The target was an FlgD/Vpr Ig-like domain-containing protein from unclassified bacteria, possibly one domain of a longer chain. The binder was an antibody Fv; its heavy-chain residues are marked H: and its light-chain residues L:, each chain numbered sequentially. Both the structures and the binding outcomes described here were computed from modeled complexes of target and binder, not measured.

Target sequence: MDVSGLSGVSTPAVRSLDLTLAPNPANPRVVISWNLPQAGHLQTDVFDLAGRRVDRLVDGYREAGPGAVAWNGKDASGRAMSSGVYLVRVESAGLSENRSVTLVR

The target site combined strand residues (Thr20 to Ala22, Val31, Ser33 to Asn35, Asp55 to Val58, Tyr61, Arg62 and Pro66 to Ala70) with neighboring loops containing Asp18, Pro23, Arg29, Glu63, Asn72 and Lys74. It therefore offered small nonpolar surfaces alongside charges of both signs. The starting Fv had no confidently modeled placement on it.

Starting binder: VH: QVQLVQSGAEVKKPGASVKLSCKASGFSLYDYEISWVRQAPGQGLEWMGEIAPEDGYINYAQKFQGRVTITADTSTSTAYMELSSLRSEDTAVYYCARLFIESKNQKKPKANYFLESWGQGTLVTVSS VL: DIQMTQSPSSLSASVGDKVTITCHASQGFKNNFAWYQQKPGKAPKPLIYAKSYLPSGVPSRFSGGGSGADYTLTISSLQPEDFATYYCQQYYESPWTFGQGTKVEIK

A model of the two together, with the target as the first chain:
């Protein structure tokens, strides 16, 4: 979130993960892209609409800067998920961003 | 070191097909996405499609849908692109290029999601 | 499809000059944006990814930026080895598309 209009003469950069999902809708693959403002522990997860974790795609230390991971529309066991809406969550160092993705099979 | 070595130049007649190869070394083809990009003489770059062997995922640019087939054989570390119903405007240098995106394995290096490493290119000439 | 339009199509500059190349996207998007350098007879080589990040081994005189639908590549002090054609690329929405290229010639 950019809050630059609130701070007056000069504004510090707003820290965010710059979460991007492309393509959306996924058929069935989506690239989840982020930009870490600082090095730290990063988690990238996919959830269904009931809030159940479908898969954990990244869980580990990452350097600052851009990164990406693909979700192939499958759960942790490799089973294909049904068409529908899923939630992608990326978290690091107190930052958390969520975006929905529509899976088309 | 990472290398993509492409098959040699081809001369084809309109209406024919061509199948180009791209042999990978220095990395596991299974773990990486490969894109195909072409460049007509004196022209810019045009993305044709991609394959992610780990996922079994293939995506084609709509312009080439129905004429292009992209495959990968991980046992020989070779990706392929076949283009059918060739026309004179298909005369171009065809490149394969590696895209690295993080697998769900958390131990992988930081992902890059641009075309990181390119093959040397294969000239395909289509003439009557 | 997202169309990418580069400006200028070509330019001539002297060694040491600051050079800026602009790429306009037909719609705005975030950071899924790259620049490539291509020398005659060679494959393109990445210069910038994620709008402003340099791959390992790319000289620091290259920088990228932009806002909205307009993206820039800047060479802060042009060197003789920078004679090449430069391409922008979006990887936000399939099909991935490139600009038409900017040819940089050294005076």
């Amino acid at each position: 979130m950019d809050v630059s209009g609130l701070s007056g003469v000069s504004t510090p950069a707003v820290r965010s993960l710059d979460l991007t999902l492309a393509p959306n809708p996924a058929n069935p693959r989506v690239v989840i892209s982020w930009n870490l403002p600082q090095a730290g522990h990063l988690q990238t997860d996919v959830f269904d609409l009931a809030g159940r974790r479908v898969d954990r795609l990244v869980d580990g230390y990452r350097e600052a800067g851009p990164g990406a991971v693909a979700w192939n529309g499958k759960d942790a066991s490799g089973r294909a998920m049904s068409s529908g809406v899923y939630l992608v969550r990326v978290e690091s160092a107190g930052l958390s961003e969520n975006r929905s993705v529509t899976l088309v099979r | 070191q990472v290398q993509l070595v492409q098959s040699g130049a081809e001369v084809k007649k309109p209406g024919a097909s061509v199948k180009l190869s791209c042999k990978a070394s220095g990395f596991s083809l299974y773990d990486y996405e490969i894109s195909w990009v072409r460049q007509a003489p004196g022209q810019g770059l045009e993305w044709m499609g991609e394959i992610a062997p780990e996922d079994g995922y293939i995506n084609y640019a709509q312009k080439f849908q129905g004429r292009v087939t992209i495959t990968a054989d991980t046992s020989t570390s070779t990706a392929y692109m076949e283009l059918s119903s060739l026309r004179s405007e298909d005369t171009a240098v065809y490149y394969c290029a590696r895209l690295f995106i993080e697998s769900k394995n958390q131990k992988k290096p930081k992902a890059n999601y641009f075309l990181e490493s390119w093959g040397q290119g294969t000239l395909v000439t289509v003439s009557s | 499809d997202i169309q990418m339009t580069q400006s200028p199509s070509s330019l001539s500059a002297s060694v040491g000059d600051k050079v800026t190349i602009t790429c306009h996207a037909s719609q705005g998007f975030k950071n899924n944006f790259a620049w490539y350098q291509q020398k005659p007879g060679k494959a393109p080589k990445p210069l910038i990814y994620a709008k402003s990040y340099l791959p390992s081994g790319v000289p620091s005189r290259f920088s990228g930026g932009g806002s909205g639908a307009d993206y820039t590549l800047t060479i802060s002090s042009l060197q003789p080895e920078d004679f090449a054609t430069y391409y922008c690329q979006q990887y936000y929405e399939s099909p991935w598309t490139f600009g038409q290229g900017t040819k940089v010639e050294i005076k």

Each mutant below was built on the running best, which was at first this starting Fv.

### Mutant 1

The changes were L:Tyr53 to Leu in CDR-L2 and L:Tyr92 to Lys in CDR-L3. The mutant was predicted to grip the target less tightly, so the starting Fv remained the running best. Neither the old nor the new side chains had a reliably modeled position against the target. The contacts therefore gave no explanation for the decline.

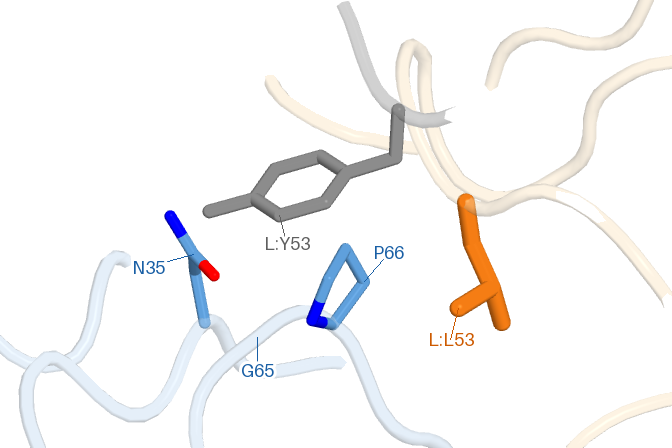
Close-up of L:Tyr53 to Leu, with the old side chain in gray, the new one in orange and target residues Asn35, Gly65 and Pro66 in blue. Dashes in these pictures mark polar contacts in a single prediction; the text goes by what most predictions agree on, which may be fewer bonds.

### Mutant 2

This mutant combined H:Tyr113 to Ile in CDR-H3 with L:Ser94 to Pro in CDR-L3. The predicted effect on binding was positive, and it became the running best. No trustworthy contacts existed beforehand; now H:Ile113 lay against target Ala68 and L:Pro94 against target Pro23. Compact nonpolar side chains plausibly suit these nonpolar neighbors, although the two contributions could not be separated.

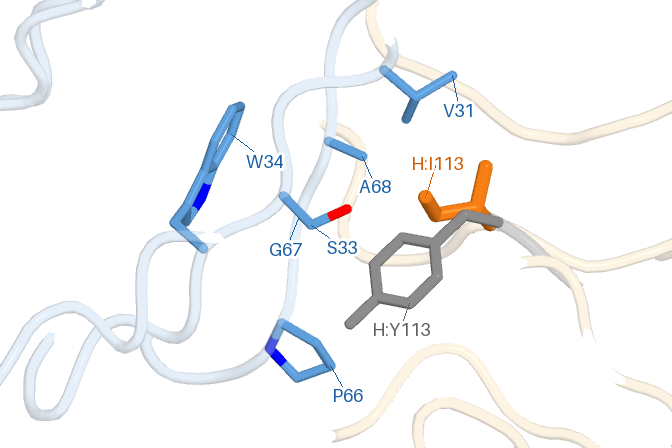
Close-up of H:Tyr113 to Ile near target residues Val31, Ser33, Trp34, Pro66, Gly67 and Ala68.

### Mutant 3

Three heavy-chain changes came together: H:Leu29 to Ile in CDR-H1, and H:Lys107 to Pro and H:Ala111 to Gly in CDR-H3. With them, the binder was predicted to bind the target better, and all three were carried forward. None of the original residues had a steady target contact. Afterward, H:Gly111 formed a backbone-to-backbone hydrogen bond with target Pro66, H:Pro107 lightly touched target Arg62, and H:Ile29 remained without a steady contact. Glycine's small size may have helped the backbones meet.

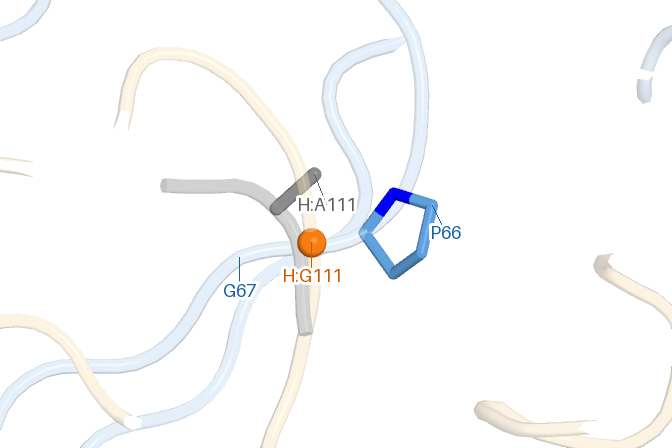
Close-up of H:Ala111 to Gly near target residues Pro66 and Gly67.

### Mutant 4

The changes, all in CDR-H3, were H:Pro107 to Leu, H:Lys108 to Ala and H:Lys110 to Leu. Together they made predicted binding weaker, and the running best stood. H:Lys110 had rested against target Glu63, and the backbone of H:Lys108 had hydrogen-bonded to target Arg62; both contacts disappeared. H:Leu107 met target Asp59 only lightly, in place of Arg62. The pose also shifted, and L:Tyr92 left target Thr20. Losing a positive charge beside Glu63 may have contributed.

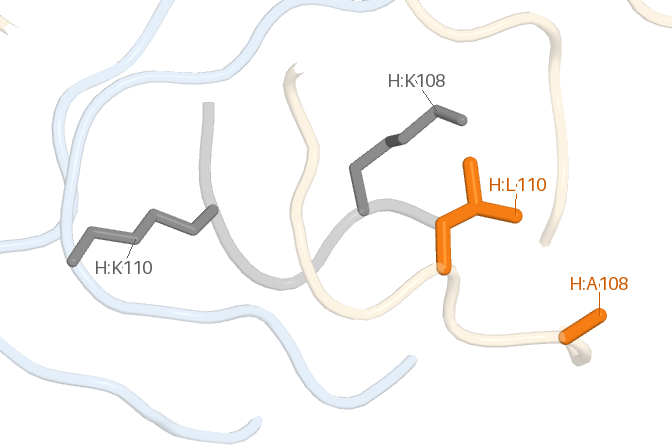
Close-up of H:Lys110 to Leu and H:Lys108 to Ala, with the old binder laid onto the new pose and no target residue close enough to be drawn.

### Mutant 5

Here H:Ala52 to Leu in CDR-H2 accompanied L:Lys30 to Asn in CDR-L1 and L:Tyr92 to Phe in CDR-L3. Benchmarked against the running best, the mutant was predicted to rank lower for binding and was not kept. L:Lys30 had formed a salt bridge with target Asp18; L:Asn30 only brushed Asp18 and Thr20. Position H:52 still touched Arg29 slightly, and L:Phe92 kept the tyrosine's contacts with Thr20 and Ala22. H:Glu102 gained a backbone pairing with Ala70, while H:Asp55 lost its packing on Asn72. The missing charge opposite Asp18 is a plausible cause.

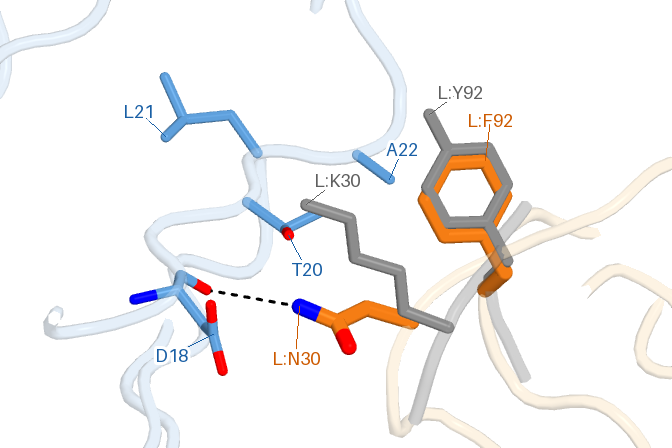
Close-up of L:Tyr92 to Phe and L:Lys30 to Asn near target residues Asp18, Thr20, Leu21 and Ala22.

### Mutant 6

H:Asp55 to Glu in CDR-H2 was paired with H:Gly111 to Glu in CDR-H3. The mutant was predicted to grip the target less tightly, leaving the running best in place. H:Glu55 preserved the salt bridge with target Arg29 but lost the aspartate's hydrogen bond to, and packing on, Asn72. H:Glu111 lost the backbone pairing with Pro66. The pose moved, and L:Pro94 came away from Pro23. The bulkier side chains may have fitted less well, but the separate effects are unknown.

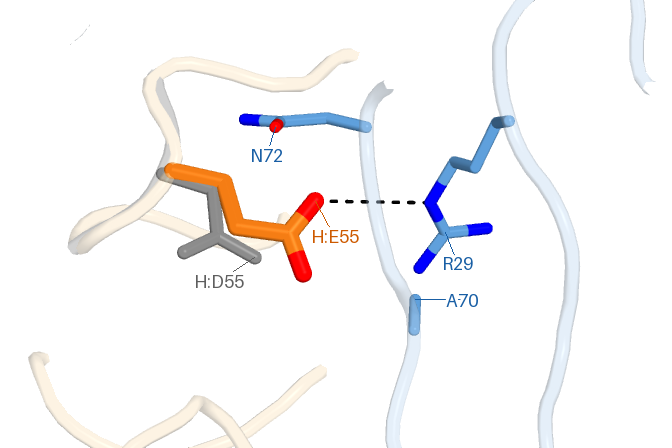
Close-up of H:Asp55 to Glu, with the old binder laid onto the new pose, near target residues Arg29, Ala70 and Asn72.

### Mutant 7

This mutant carried H:Glu102 to Thr and H:Gly111 to Val in CDR-H3, with L:Tyr53 to Asp in CDR-L2. The predicted effect on binding was strongly negative, and the changes were dropped. H:Glu102 had bridged to target Arg62, paired backbones with Ala68 and packed on Val69. H:Gly111 had paired with Pro66, and L:Tyr53 had covered Gly65 and Pro66. The mutant had no confident placement at all. Threonine cannot supply the charge that faced Arg62, which may be part of the reason.

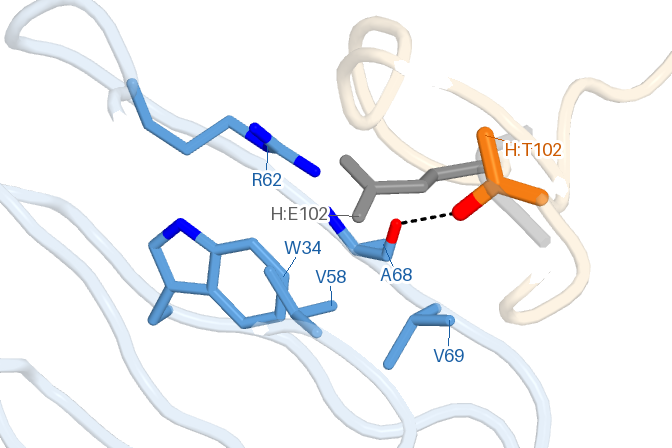
Close-up of H:Glu102 to Thr near target residues Trp34, Val58, Arg62, Ala68 and Val69.

### Mutant 8

The changes were H:Glu116 to Asp in CDR-H3, and L:Glu93 to Leu and L:Trp96 to Tyr in CDR-L3. With them, the binder was predicted to bind the target far better, and it became the running best. L:Leu93 settled on target Pro23, where L:Glu93 had made no steady contact; nonpolar leucine plausibly suits proline better. Positions H:116 and L:96 had no steady target contact before or after. H:Glu102 also packed on Ala68, although H:Asp55 lost its contacts with Asn72 and L:Pro94 lost Pro23.

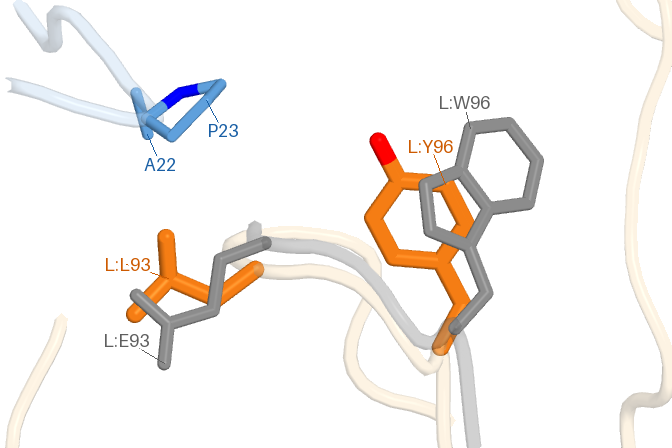
Close-up of L:Glu93 to Leu and L:Trp96 to Tyr near target residues Ala22 and Pro23.

### Mutant 9

H:Glu33 to Ala in CDR-H1 was joined by H:Ser103 to Ala in CDR-H3. These changes made predicted binding weaker, and the running best was retained. H:Glu33 had held target Arg29 in a salt bridge, which uncharged alanine could not replace; this is the likeliest reason. H:Ser103 lost only a slight contact with Val69. H:Asp55 regained Asn72 and H:Ile113 reached Val31, but the backbone bonds from H:Lys108 to Arg62 and from H:Pro109 to Glu63 were gone.

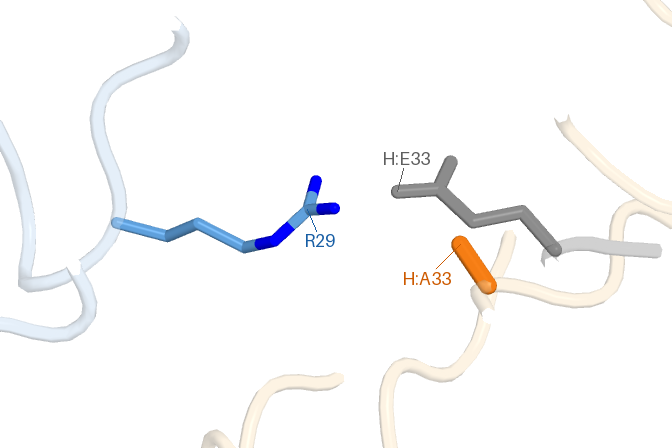
Close-up of H:Glu33 to Ala near target residue Arg29.

### Mutant 10

H:Ser103 to Ala appeared again, now with L:Asn31 to Gln in CDR-L1 and L:Tyr53 to Thr in CDR-L2. Benchmarked against the running best, the mutant was predicted to rank far lower for binding and was set aside. L:Tyr53 had hydrogen-bonded to target Asn35 and covered Gly65 and Pro66; L:Thr53 only skimmed Pro66, perhaps because it is much smaller. L:Gln31 exchanged a hydrogen bond to Asp18 for one to the backbone of Trp34. H:Ala103 lost its slight touch on Val69, L:Tyr49 left Pro66, and the backbone bonds of H:Lys108 and H:Pro109 vanished, while H:Asp55 regained Asn72.

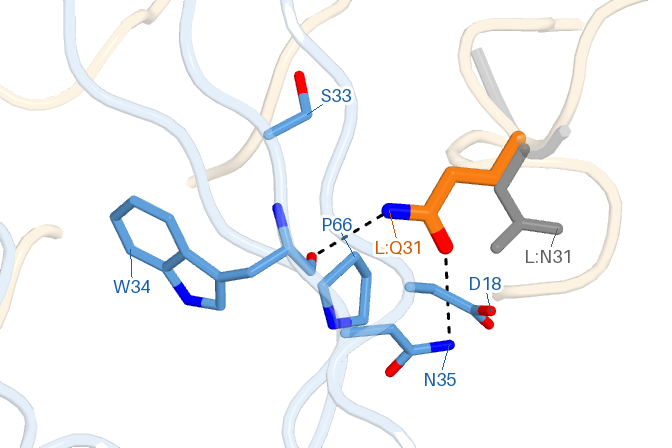
Close-up of L:Asn31 to Gln near target residues Asp18, Ser33, Trp34, Asn35 and Pro66.

### Mutant 11

The changes were H:Tyr57 to His in CDR-H2, and H:Ile101 to Thr and H:Ser103 to Thr in CDR-H3. The mutant was predicted to grip the target less tightly and did not replace the running best. H:Ile101 had packed across target Val31, Ala68, Val69 and Ala70; H:Thr101 kept only Val31 and Ala70. More polar threonine may suit this nonpolar strip less well. H:His57 still lay on Arg29, and H:Thr103 touched Val69 and Ala70 faintly. H:Glu102 lost its packing on Trp34 and Ala68.

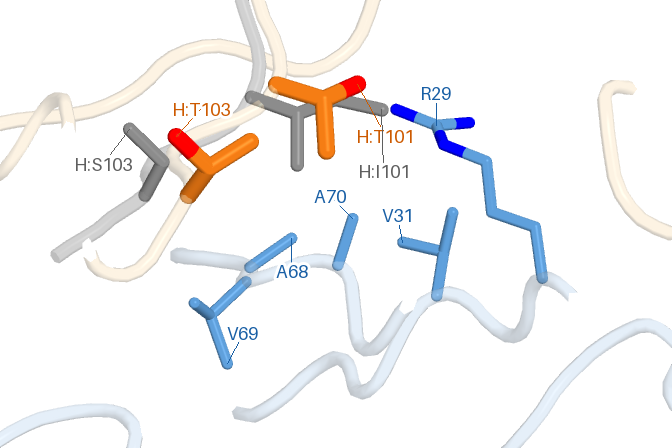
Close-up of H:Ile101 to Thr and H:Ser103 to Thr near target residues Arg29, Val31, Ala68, Val69 and Ala70.

### Mutant 12

H:Asp55 to Asn in CDR-H2 was combined with L:Asn32 to Lys in CDR-L1 and L:Leu93 to Phe in CDR-L3. The predicted effect on binding was negative, so none was carried forward. H:Asn55 packed on target Asn72 but, lacking a charge, lost the salt bridge with Arg29, a plausible cost. L:Lys32 kept the hydrogen bond to Ser33 and added one to the backbone of Val31, and L:Phe93 stayed on Pro23. Elsewhere, H:Ile113 gained Val31, H:Ile101 lost Ala70, and H:Glu102 lost its packing on Trp34 and Ala68.

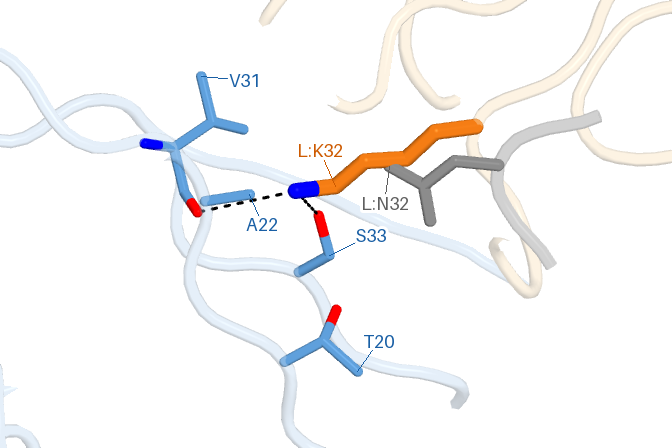
Close-up of L:Asn32 to Lys near target residues Thr20, Ala22, Val31 and Ser33.

### Mutant 13

Three CDR-H3 changes were made: H:Ile101 to Val, H:Pro109 to Thr and H:Gly111 to Thr. With them, the binder was predicted to bind the target much worse, and the running best stayed. H:Val101 covered Ala68 and Val69 but not Val31 or Ala70, consistent with its smaller size. H:Thr109 kept the backbone pairing with Glu63. H:Thr111 even gained packing on Gly67 and a hydrogen bond to the backbone of Ala68, and H:Glu33 packed on Arg29. However, H:Glu102 lost its backbone pairing with Ala68 and its packing there and on Trp34.

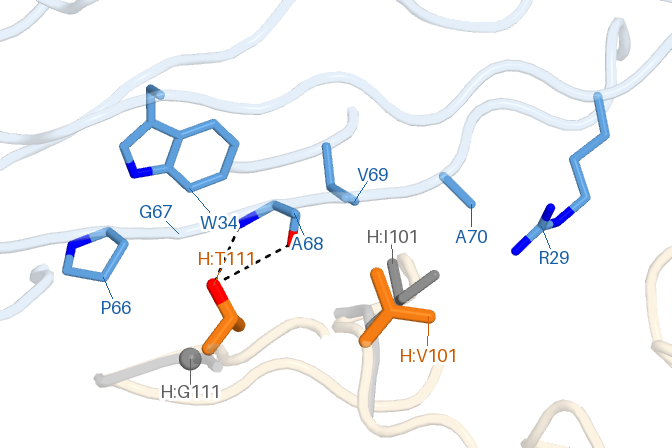
Close-up of H:Ile101 to Val and H:Gly111 to Thr near target residues Arg29, Trp34, Pro66, Gly67, Ala68, Val69 and Ala70.

### Mutant 14

H:Asn105 to Lys in CDR-H3 came with L:Tyr91 to Leu in CDR-L3. The pair made predicted binding stronger, and the mutant became the running best. Neither position had a steady target contact before or after, so the contacts do not show directly why. H:Asp55 regained its hydrogen bond to and packing on target Asn72, and its backbone bonded to Lys74. Against that, H:Ile101 lost Ala70, and H:Glu102 lost its packing on Trp34 and Ala68.

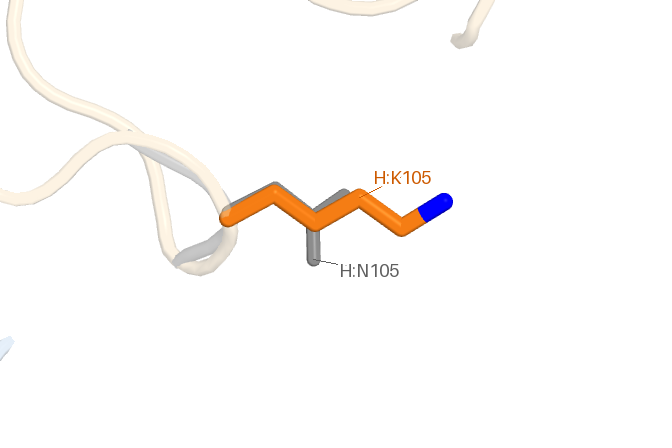
Close-up of H:Asn105 to Lys, with no target residue close enough to be drawn.

### Mutant 15

H:Lys104 to Tyr and H:Gly111 to Val, both in CDR-H3, were introduced together. Benchmarked against the running best, the mutant was predicted to rank far lower for binding and was not adopted. H:Lys104 had bridged to target Asp55 and packed on Asp55 and Leu57; uncharged H:Tyr104 kept only Leu57, which may explain part of the loss. Position H:111 touched Pro66 and Gly67 lightly in both versions. The pose shifted, costing H:Asp55 its hydrogen bonds to Asn72 and Lys74 and H:Pro109 its pairing with Glu63. L:Asn31 and L:Tyr49 gained Asp18 and Pro66, but L:Lys30 came near the like-charged Arg99.

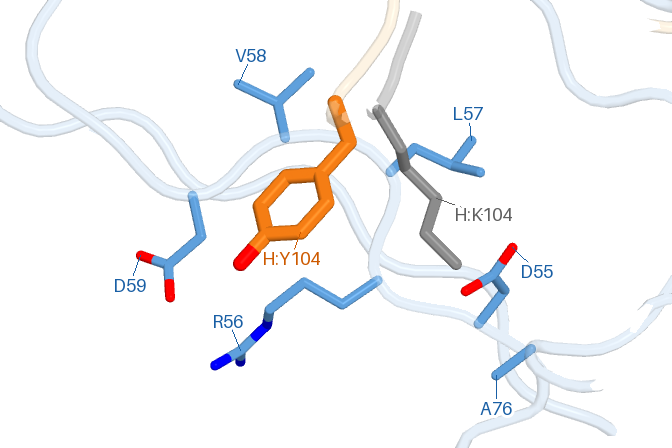
Close-up of H:Lys104 to Tyr near target residues Asp55, Arg56, Leu57, Val58, Asp59 and Ala76.

### Overall best

Mutant 14 was the best design overall, combining its own changes with those of mutants 2, 3 and 8. It was predicted to bind far better than the starting Fv, with a confidently modeled interface.

Final binder: VH: QVQLVQSGAEVKKPGASVKLSCKASGFSIYDYEISWVRQAPGQGLEWMGEIAPEDGYINYAQKFQGRVTITADTSTSTAYMELSSLRSEDTAVYYCARLFIESKKQPKPKGNIFLDSWGQGTLVTVSS VL: DIQMTQSPSSLSASVGDKVTITCHASQGFKNNFAWYQQKPGKAPKPLIYAKSYLPSGVPSRFSGGGSGADYTLTISSLQPEDFATYYCQQLYLPPYTFGQGTKVEIK

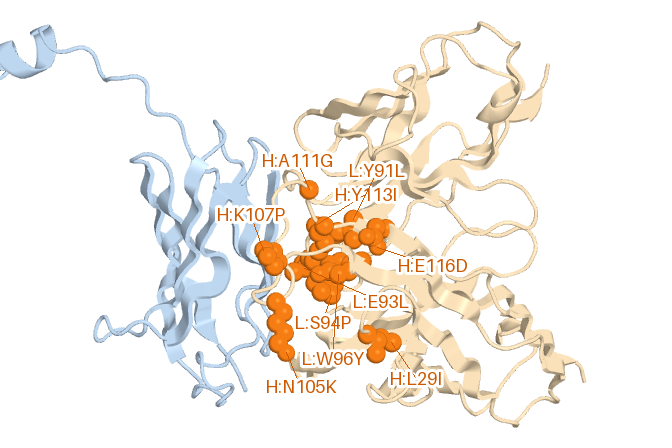
The whole final complex, with the target in pale blue, the binder in pale orange and the side chains that differ from the start as orange spheres.

### What this target wants from a binder

The predictions favored charges matched to the target's own. Acidic side chains at H:33 and H:102 faced Arg29 and Arg62, and lysines at L:30 and H:104 faced Asp18 and Asp55. Every mutant that removed one of these charges was predicted to be weaker, though always alongside other changes. Aspartate was favored at H:55, near Arg29 and Asn72; both glutamate and asparagine came in weaker combinations. Lysine at H:110, beside Glu63, was likewise better kept than replaced by leucine.

Nonpolar surfaces called for fitted nonpolar side chains: isoleucine at H:101 against Val31, Ala68 and Val69, and leucine at L:93 against Pro23. Tyrosine at L:53 covered Pro66, and leucine, aspartate and threonine there all appeared in weaker mutants. Glycine at H:111 was preferred over glutamate, valine and threonine, again never in isolation.

The predictions therefore advise against neutralizing the paired charges, trimming or polarizing H:101, and adding bulk at H:111. New contacts alone were a poor guide: mutant 13 gained some and still fell far behind, while mutant 14 improved through positions that did not steadily touch the target.